# Designing a Minibinder against Demethylmenaquinone Methyltransferase

The target is demethylmenaquinone methyltransferase, from the Terrabacteria group; the sequence shown may be one domain of it.

Target sequence: MQWVSSTTSRRGGGISAVRGDSGLPGGRERARMVREMFDRISGRYELLNAVMTAGLYRLWNRRAVDLTWLGPGGRVIDLACGTGSLTRELARRVGPGGYVLGVDFSENMLAAARERPVGQIEYRLGDATRLEGVPSGGFDAATIAYGARNIPDLEALFAEMARVVRNGGRVVCLEIAEPEDPLFARFYGIWFDKIVPRLGAVISGDARAYSYLPESVKEFVSPEGLAAIMRRNGLQSVRWERLAGGIITLHHATKRA

Starting binder sequence: MKLIIILILSYLIFLYIILYNGRGEYYEDGRRYYDEEDREEYERNNRISRILIYLFIYVVYFS

Here is the predicted structure of the unmutated complex.
Amino acid sequence: MQWVSSTTSRRGGGISAVRGDSGLPGGRERARMVREMFDRISGRYELLNAVMTAGLYRLWNRRAVDLTWLGPGGRVIDLACGTGSLTRELARRVGPGGYVLGVDFSENMLAAARERPVGQIEYRLGDATRLEGVPSGGFDAATIAYGARNIPDLEALFAEMARVVRNGGRVVCLEIAEPEDPLFARFYGIWFDKIVPRLGAVISGDARAYSYLPESVKEFVSPEGLAAIMRRNGLQSVRWERLAGGIITLHHATKRA
Amino acid sequence: MKLIIILILSYLIFLYIILYNGRGEYYEDGRRYYDEEDREEYERNNRISRILIYLFIYVVYFS
């Protein structure tokens, strides 16, 4: 079973027929397309994120880490870990005596992550919706940052996250969202359409326009919908926060004892 | 020039929103809650964010 993009999703961003269908046997095709996309841009991904967020995505990462309730010696699994940005923050929190398993389906992302090795981090190629070889209850926390919008089967994702954490363990999801407030939506529209390309031209010489919201964000479940999925999959005390005018959401919950 | 000023202003507004908007507010079971003693700060940061965005939109539209 493939990671994240191998399962049925909100029908968007994938390849199939002419419409980019993601719900047919094309679940595997969507997974391949998403993997190839991340493979091509893995080096630029960190730069583009820094430009888009002014280098502040690390602050949101730290907030996500705080909500895991991890301490020294803790064990955490980081799904869709990409180049390891959150993974390394988790490693700092659990310390050299802890353990961090970073899982991603993109070989290129993992290759980039391994260029910055940290002793307590293991990087593994895998499918976040089917964590083969990962024992139930083996972790104090499970995280996913900026990957859930690309996972077709969110029920399977959160079922696996709940499965691999111990009773009372934490599950945290950090994601880009569509702002519900029209004023903030207008601001971000102008920001990504007019400001980011001009900043990009100054910083990297690349003035390509950047789409305000990828299709995966527009098709993603609402924050309350995501909370409901979490509750259905053995998680309790589900809370979520709207940050930066609604462009960022942060969900966190506890596995039922 | 004008472009540079707009870029700097935009970046400062973006930083403010990123750093301060939404702090202290959370949702559980469809209900809105605030961390202890953070409601006033949340509301102030939201008002400032909205004012800054109105000014930004005005400047961009005007120029």

Structures and outcomes alike are computed, not measured: every verdict on binding is a prediction drawn from a scored model of the interface.

## 1. Glu40Arg with Ile57Phe

The first candidate makes two replacements in the binder's helix 2, Glu40Arg and Ile57Phe. Against the best design so far, here the starting design, the pair is classed as affinity-reducing by prediction. Residue 40 has no steady contact with the target before or after. At position 57, isoleucine lies against the target's Arg186 and Ile190; phenylalanine keeps both and adds Leu183 and Phe187. Elsewhere, however, binder Ser10 loses Ile195, Phe56 loses Ile190, and the Asn21 side chain loses its hydrogen bond to the backbone of Gly245. Those losses may outweigh the gain, but the model cannot divide the blame between the two replacements. Neither is carried forward.

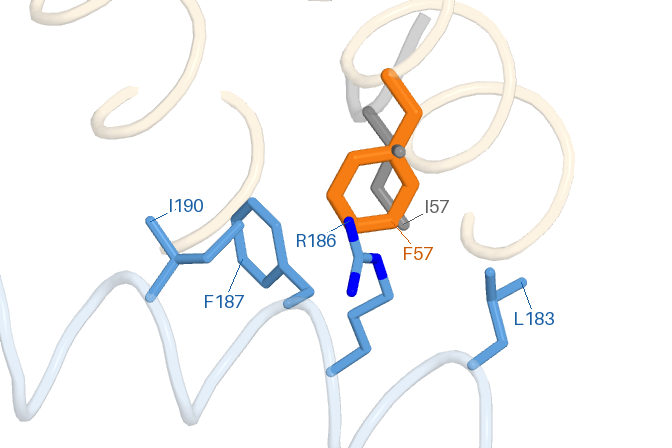
Binder replacement Ile57Phe, old side chain in gray and new one in orange, with target residues Leu183, Arg186, Phe187 and Ile190 in blue. The close-ups each come from a single predicted structure, whose polar contacts are dashed; the text counts only contacts that most of the models share.

## 2. Tyr33Asp

This candidate carries one replacement in a binder loop, Tyr33Asp. Placed in the best design so far, it is predicted to shift binding to the target unfavorably. Tyrosine has no steady contact here, whereas aspartate forms a salt bridge with the target's Arg239, an expected match of opposite charges. The same arginine loses its contact with binder Tyr26, and the hydrogen bond from the Asn21 side chain to the backbone of Gly245 disappears, although two backbone-to-backbone hydrogen bonds appear nearby. The contacts do not clearly explain the result; they show only that a new salt bridge need not bring a predicted gain. Tyr33 stays.

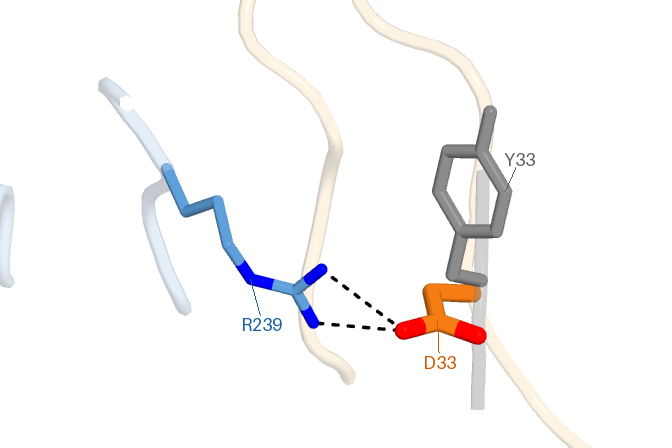
Binder replacement Tyr33Asp, shown with target residue Arg239.

## 3. Leu7Tyr

Here the replacement is Leu7Tyr, near the start of the binder's helix 1. Relative to the best design so far, the candidate probably binds worse, according to the prediction. Leucine rests against the target's Ile195 and Arg198. Tyrosine touches the same two residues and adds a hydrogen bond to Arg198, so on contacts alone it looks like an improvement. Perhaps the bulkier, more polar side chain suits this spot less well than leucine, but nothing in the listed contacts shows a cost. Leu7 is kept.

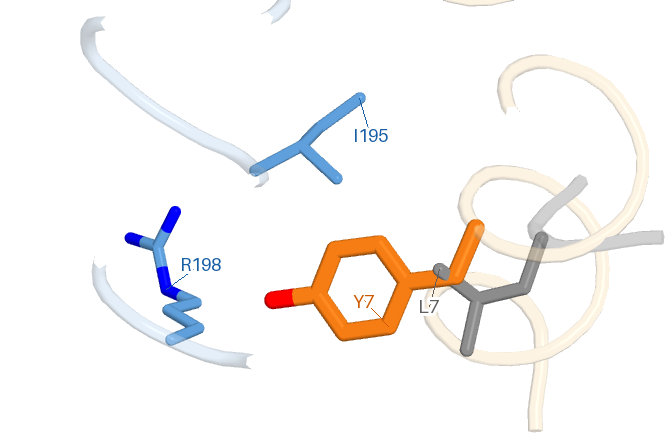
Binder replacement Leu7Tyr, shown with target residues Ile195 and Arg198.

## 4. Val60Ile

Val60Ile adds a single carbon to a side chain near the end of the binder's helix 2. The prediction classes it as affinity-neutral. Valine lies against the target's Ile190, and isoleucine does the same, with no other contact changing. The two residues are both aliphatic and close in size, which probably accounts for the even result. With no advantage to justify the change, the best design so far keeps Val60.

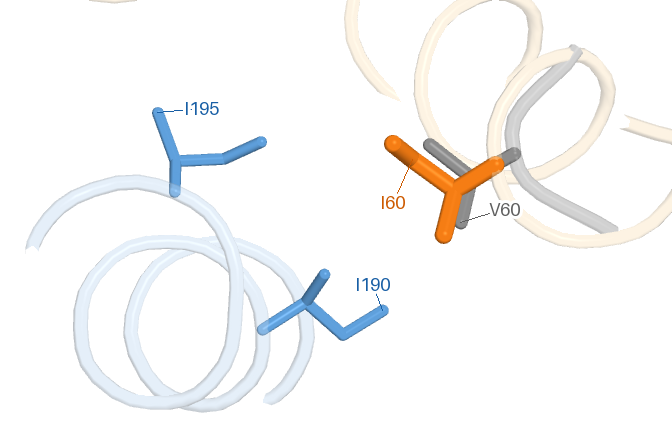
Binder replacement Val60Ile, shown with target residues Ile190 and Ile195.

## 5. Asn21Gly with Ile57Phe

This candidate joins Asn21Gly, in the loop after the binder's helix 1, to Ile57Phe in helix 2. Placed together in the best design so far, they are predicted to shift binding to the target favorably. Asn21 touches the target's Phe184, pairs backbone to backbone with Ala244, and uses its side chain to hydrogen-bond to the backbone of Gly245. Glycine has no side chain to do this, but its backbone pairs with both Ala244 and Gly245. Phe57 again spans Leu183, Arg186, Phe187 and Ile190, while binder Glu25 gains a salt bridge with Arg242. The broader aromatic contact may help, though the gain belongs to the pair. Both replacements are carried forward.

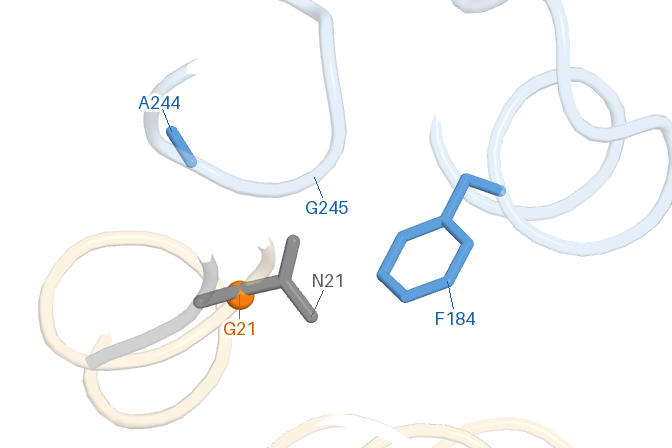
Binder replacement Asn21Gly, shown with target residues Phe184, Ala244 and Gly245.

## 6. Ile17Leu with Gly30Pro

Two replacements come together here: Ile17Leu in the binder's helix 1 and Gly30Pro in a loop. Relative to the best design so far, the candidate probably binds far worse, by prediction. Leu17 keeps isoleucine's contacts with the target's Phe184, Phe187 and Tyr188, and its backbone gains a hydrogen bond with that of Gly245. Gly30 makes a backbone hydrogen bond to Glu224; Pro30 has no steady contact. Binder Glu25 also loses its salt bridge with Arg242. Proline's rigidity may disturb the loop, but the pair does not isolate that effect. Both changes are dropped.

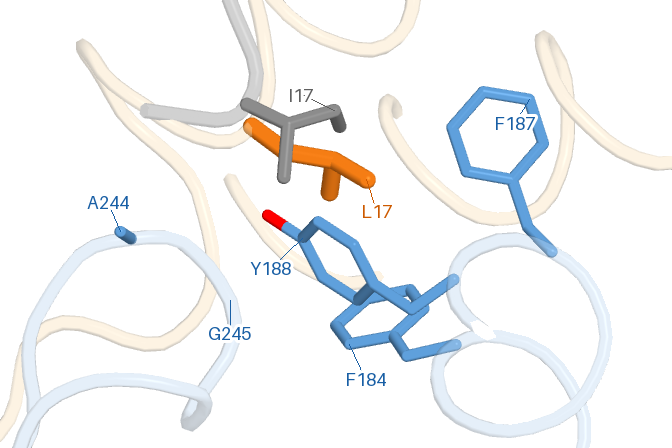
Binder replacement Ile17Leu, shown with target residues Phe184, Phe187, Tyr188, Ala244 and Gly245.

## 7. Phe56Met

Phe56Met swaps an aromatic ring for a flexible chain in the binder's helix 2. The replacement is classed as affinity-reducing by prediction. In the best design so far, Phe56 sits against the target's Phe187, Ile190, Trp191 and Ile195. Methionine holds on to Phe187 and Ile190 but loses the other two, and binder Ser10 also lets go of Trp191. Methionine is hydrophobic too, so the likely cost is the missing ring and the contact it provides. Phe56 remains.

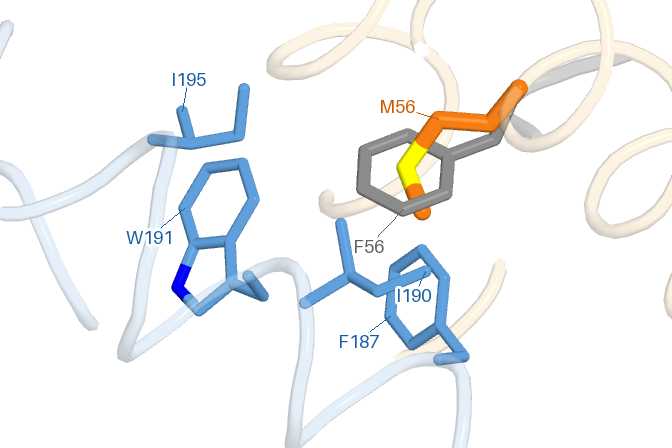
Binder replacement Phe56Met, shown with target residues Phe187, Ile190, Trp191 and Ile195.

## 8. Phe14Met with Leu15Met

The next candidate places two methionines side by side in the binder's helix 1, Phe14Met and Leu15Met. In the best design so far, they are predicted to shift binding to the target unfavorably. Phe14 contacts the target's Met52, Phe187, Tyr188 and Trp191; Met14 loses Met52. Leu15 only grazes Ala54 and Leu56, while Met15 settles more firmly against Ala54. Farther away, binder Glu25 loses its salt bridge with Arg242. Losing the aromatic ring at position 14 is a plausible cost, but the paired test cannot confirm it. Neither methionine is kept.

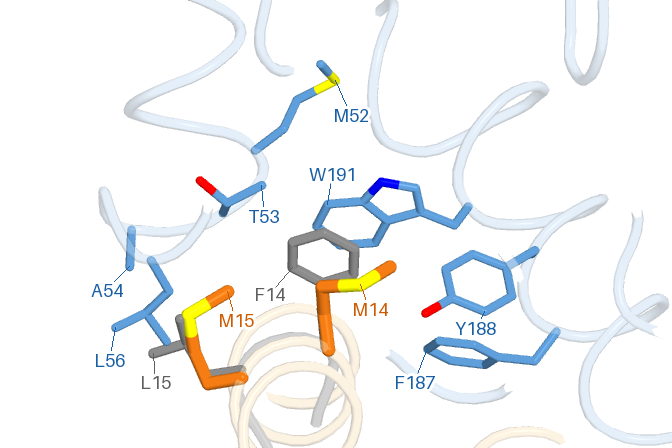
Binder replacements Phe14Met and Leu15Met, shown with target residues Met52, Thr53, Ala54, Leu56, Phe187, Tyr188 and Trp191.

## 9. Phe14Tyr with Phe57Ile

This candidate combines Phe14Tyr in the binder's helix 1 with Phe57Ile in helix 2, the latter restoring the starting residue. Relative to the best design so far, it probably binds about the same, by prediction. Tyr14 retains every contact of Phe14, with the target's Met52, Phe187, Tyr188 and Trp191, and its side chain adds a hydrogen bond to the backbone of Met52. Ile57 keeps only Ile190 of the four residues that Phe57 touches. Either both changes matter little or a gain offsets a loss; the pair does not say which. The best design so far is unchanged.

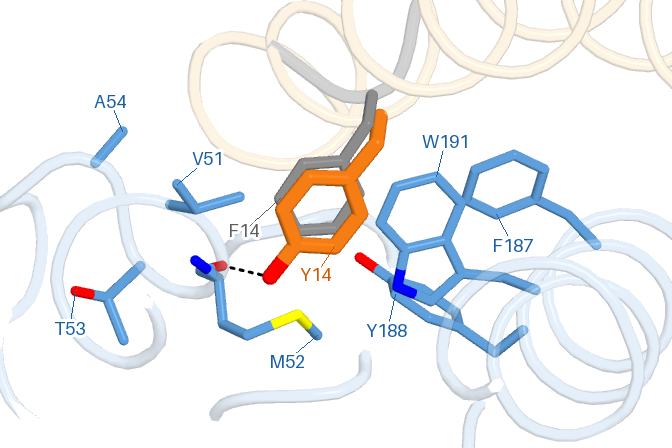
Binder replacement Phe14Tyr, shown with target residues Val51, Met52, Thr53, Ala54, Phe187, Tyr188 and Trp191.

## 10. Leu15Asp with Phe57Tyr

Leu15Asp, in the binder's helix 1, is paired with Phe57Tyr in helix 2. The prediction classes the candidate as strongly affinity-reducing. Leu15's light contact with the target's Ala54 and Leu56 vanishes with aspartate. Tyr57 gains a hydrogen bond to Arg186 but gives up Leu183, Phe187 and Ile190. Binder Ser10, Tyr11 and Ile17 each lose a contact as well. A negative charge is a poor match for apolar Ala54 and Leu56, which may contribute, though the shares of the two replacements remain unknown. Leu15 and Phe57 stay.

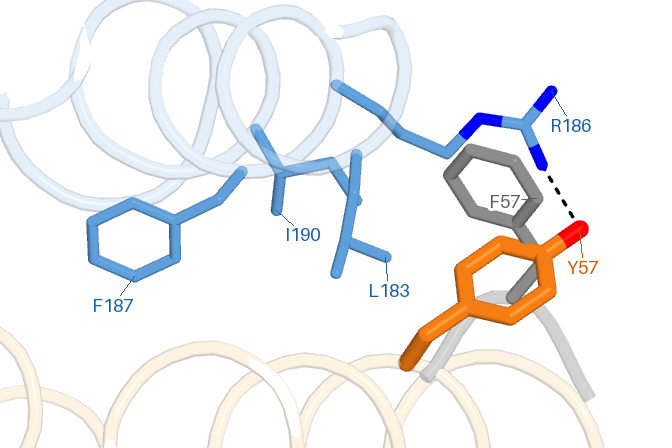
Binder replacement Phe57Tyr, shown with target residues Leu183, Arg186, Phe187 and Ile190.

## 11. Phe14Gln

Phe14Gln stands alone, in the binder's helix 1. Placed in the best design so far, it is predicted to shift binding to the target strongly and unfavorably. Phe14 lies against the target's Met52, Phe187, Tyr188 and Trp191. Gln14 stays in contact with Phe187 and Trp191, and its side chain hydrogen-bonds to the backbone of Met52, but the contact with Tyr188 is gone. Binder Phe56 also loses Trp191 and Ile195. The likely reason is that a polar amide replaces an aromatic ring among largely hydrophobic neighbors, and one hydrogen bond does not compensate. Phe14 is retained.

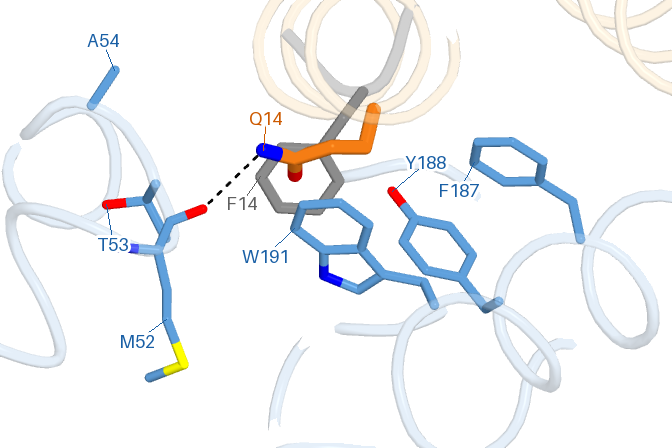
Binder replacement Phe14Gln, shown with target residues Met52, Thr53, Ala54, Phe187, Tyr188 and Trp191.

## 12. Ile17Leu with Leu19Arg

Both replacements, Ile17Leu and Leu19Arg, fall in the later part of the binder's helix 1. Relative to the best design so far, the candidate probably binds worse, by prediction. Leu17 keeps the target's Phe187 and Tyr188 but loses Phe184. Leu19 lies against Leu56, whereas Arg19 makes only slight contact with Leu56 and Leu59. A charged side chain has little to offer two leucines, so Leu19Arg may carry some of the cost, but the result belongs to the pair. Neither change is adopted.

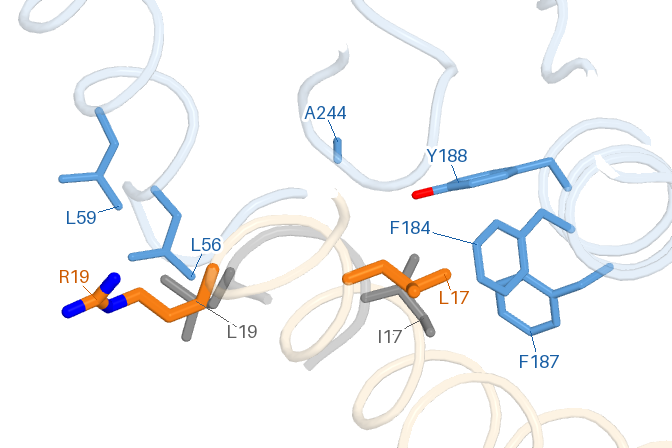
Binder replacements Ile17Leu and Leu19Arg, shown with target residues Leu56, Leu59, Phe184, Phe187, Tyr188 and Ala244.

## 13. Ile17Glu

Ile17Glu puts an acidic residue into the binder's helix 1, with no second change. It is classed as strongly affinity-reducing by prediction. Ile17 touches the target's Phe184, Phe187 and Tyr188. Glu17 keeps Phe184, gains Ala244 and forms a backbone-to-backbone hydrogen bond with it, but loses Phe187 and Tyr188. Nearby, binder Tyr11 loses Trp191 and Gly21 loses its backbone pairing with Gly245. The probable reason is the negative charge, which suits this aromatic surroundings poorly. Ile17 stays.

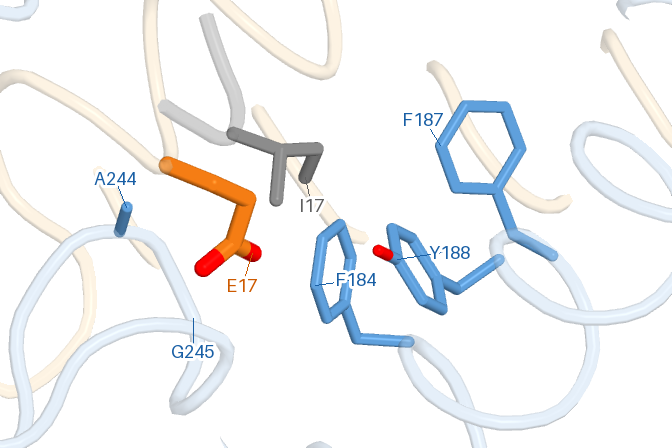
Binder replacement Ile17Glu, shown with target residues Phe184, Phe187, Tyr188, Ala244 and Gly245.

## 14. Leu15Tyr with Ile17Tyr

Two tyrosines enter the binder's helix 1 together, Leu15Tyr and Ile17Tyr. In the best design so far, they are predicted to shift binding to the target strongly and unfavorably. Tyr15 makes only a faint contact with the target's Leu56, where Leu15 also grazes Ala54. Tyr17 gains a hydrogen bond to Asp181 and a contact with Gly245, but gives up Phe187 and Tyr188. Binder Glu25 loses its salt bridge with Arg242. The extra bulk may be hard to accommodate, though the pair leaves open which tyrosine matters more. Both are rejected.

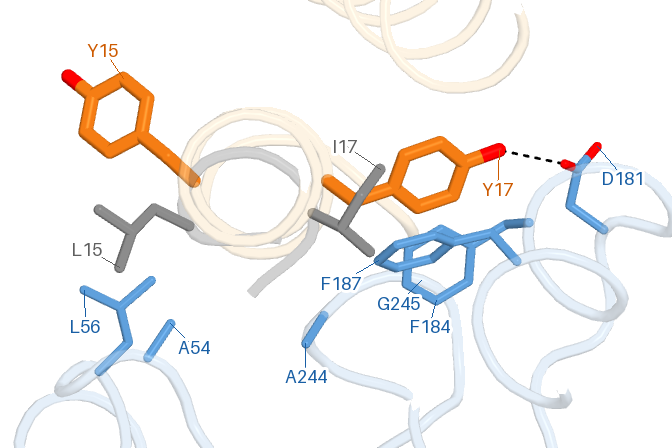
Binder replacements Leu15Tyr and Ile17Tyr, shown with target residues Ala54, Leu56, Asp181, Phe184, Phe187, Ala244 and Gly245.

## 15. Leu7Tyr with Phe14Leu

Leu7Tyr returns, now with Phe14Leu, also in the binder's helix 1. Relative to the best design so far, the candidate probably binds worse, by prediction. Leu7 now lies against the target's Arg198 and Leu199; Tyr7 contacts Ile195 instead and hydrogen-bonds to Arg198. Leu14 keeps Phe187 and Trp191 but loses Met52 and Tyr188. Leucine is hydrophobic but smaller than phenylalanine and has no ring, which may explain part of the loss. The original pair, Leu7 and Phe14, is kept.

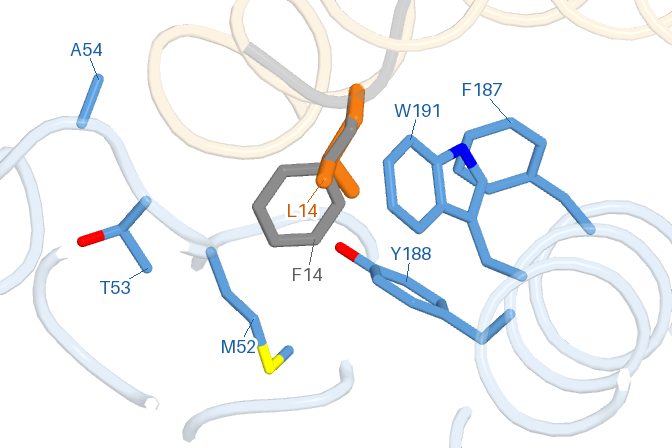
Binder replacement Phe14Leu, shown with target residues Met52, Thr53, Ala54, Phe187, Tyr188 and Trp191.

## 16. Ile17Arg with Tyr26Leu

This candidate joins Ile17Arg in the binder's helix 1 to Tyr26Leu in strand 1. The prediction classes it as strongly affinity-reducing. Beforehand, Ile17 touches the target's Phe184, Phe187 and Tyr188, and Tyr26 touches Glu241. Afterward, the model places neither new side chain reliably, so there are no contacts to compare. A positive charge may sit badly where isoleucine met mostly aromatic residues, but the structure cannot test that idea. Neither replacement is kept.

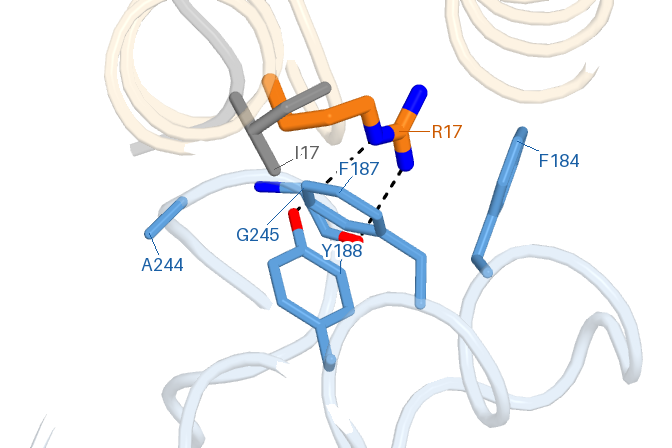
Binder replacement Ile17Arg, shown with target residues Phe184, Phe187, Tyr188, Ala244 and Gly245.

## 17. Gly22Ala

Gly22Ala adds one methyl group in the loop after the binder's helix 1. Placed in the best design so far, it is predicted to leave binding to the target where it was. Glycine only grazes the target's Arg242 and Gly245, while alanine makes firmer contact with both. So small a side chain probably adds too little to matter. Gly22 remains in the best design so far.

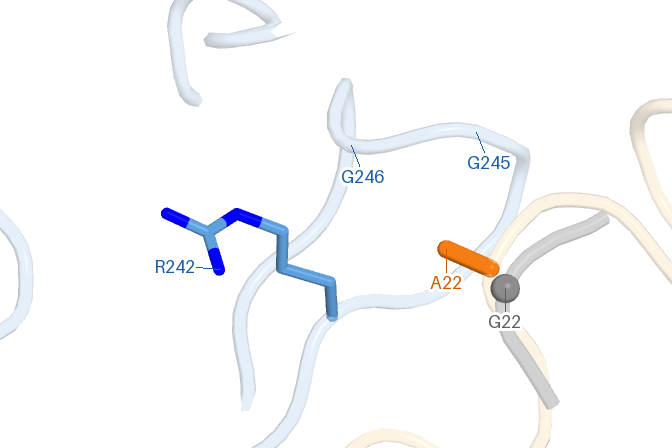
Binder replacement Gly22Ala, shown with target residues Arg242, Gly245 and Gly246.

## 18. Glu25Arg

Glu25Arg reverses a charge in the binder's strand 1. Relative to the best design so far, the candidate probably binds better, by prediction. Glu25 forms a salt bridge with the target's Arg242; Arg25 forms one with Glu241 instead, although it also comes near Arg63, a like charge. Binder Arg23 gains contact with Leu243, and Ile17 and Gly24 gain backbone hydrogen bonds with Gly245 and Arg242, while Gly21 and Tyr27 lose theirs with Ala244 and Trp240. The new charge pairing is a plausible source of the gain, but one salt bridge has replaced another, so the contacts do not settle the matter. Glu25Arg is carried forward.

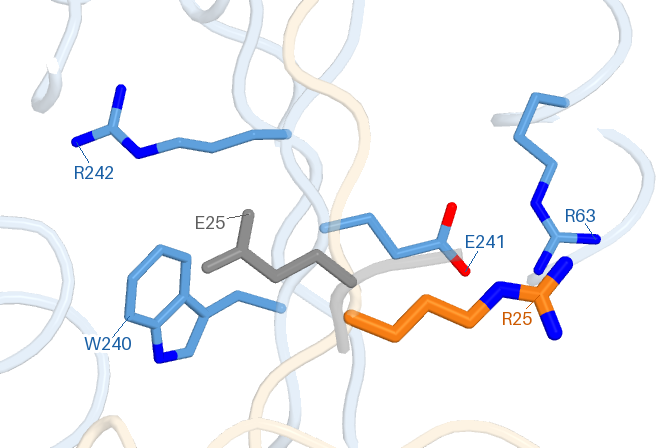
Binder replacement Glu25Arg, shown with target residues Arg63, Trp240, Glu241 and Arg242.

## The final design

The overall best is this last candidate, which carries Asn21Gly, Glu25Arg and Ile57Phe. It is predicted to bind far better than the starting design.

Final binder sequence: MKLIIILILSYLIFLYIILYGGRGRYYEDGRRYYDEEDREEYERNNRISRILIYLFFYVVYFS

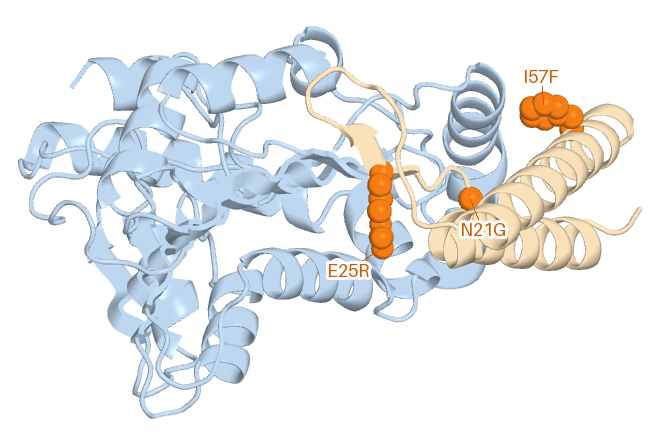
The whole final complex, with the target in pale blue, the binder in pale orange, and the side chains that differ from the start as orange spheres.

## What this target wants from a binder

The predictions favor a hydrophobic core on the binder's two helices. Phe14 and Phe56 meet the target's Phe187 and Trp191, and an aromatic side chain looks best at both. At 14, glutamine alone is far worse, and methionine and leucine lose in pairs; tyrosine appears tolerable, though only a pair tests it. At 56, methionine alone is worse.

Ile17 faces Phe184, Phe187 and Tyr188 and is best left alone. Glutamate fails there by itself; leucine, tyrosine and arginine fail only in company, so their own costs are uncertain. Leucine is favored over tyrosine at position 7. Leu15 and Leu19 also seem worth keeping, on weaker evidence, since their replacements were always paired. Position 60 accepts valine or isoleucine equally.

Phe57 offers broad contact with Leu183, Arg186, Phe187 and Ile190, but it appears in both better and worse pairs, so its own value is unproven. The same caution applies to Gly21.

Along the target's strand residues 239 to 243, charge and backbone pairing come into play. Arginine at 25, near Glu241, is the one gain seen from a single replacement. Tyr33 is favored over aspartate, Gly22 tolerates alanine, and proline at 30 is a risk seen only in a pair.

Above all, the predictions advise against giving up hydrophobic contact at positions 14 and 17 for polarity or charge. Nor does a new hydrogen bond or salt bridge guarantee a gain: Tyr7, Gln14 and Asp33 each form one, and each is predicted to bind worse.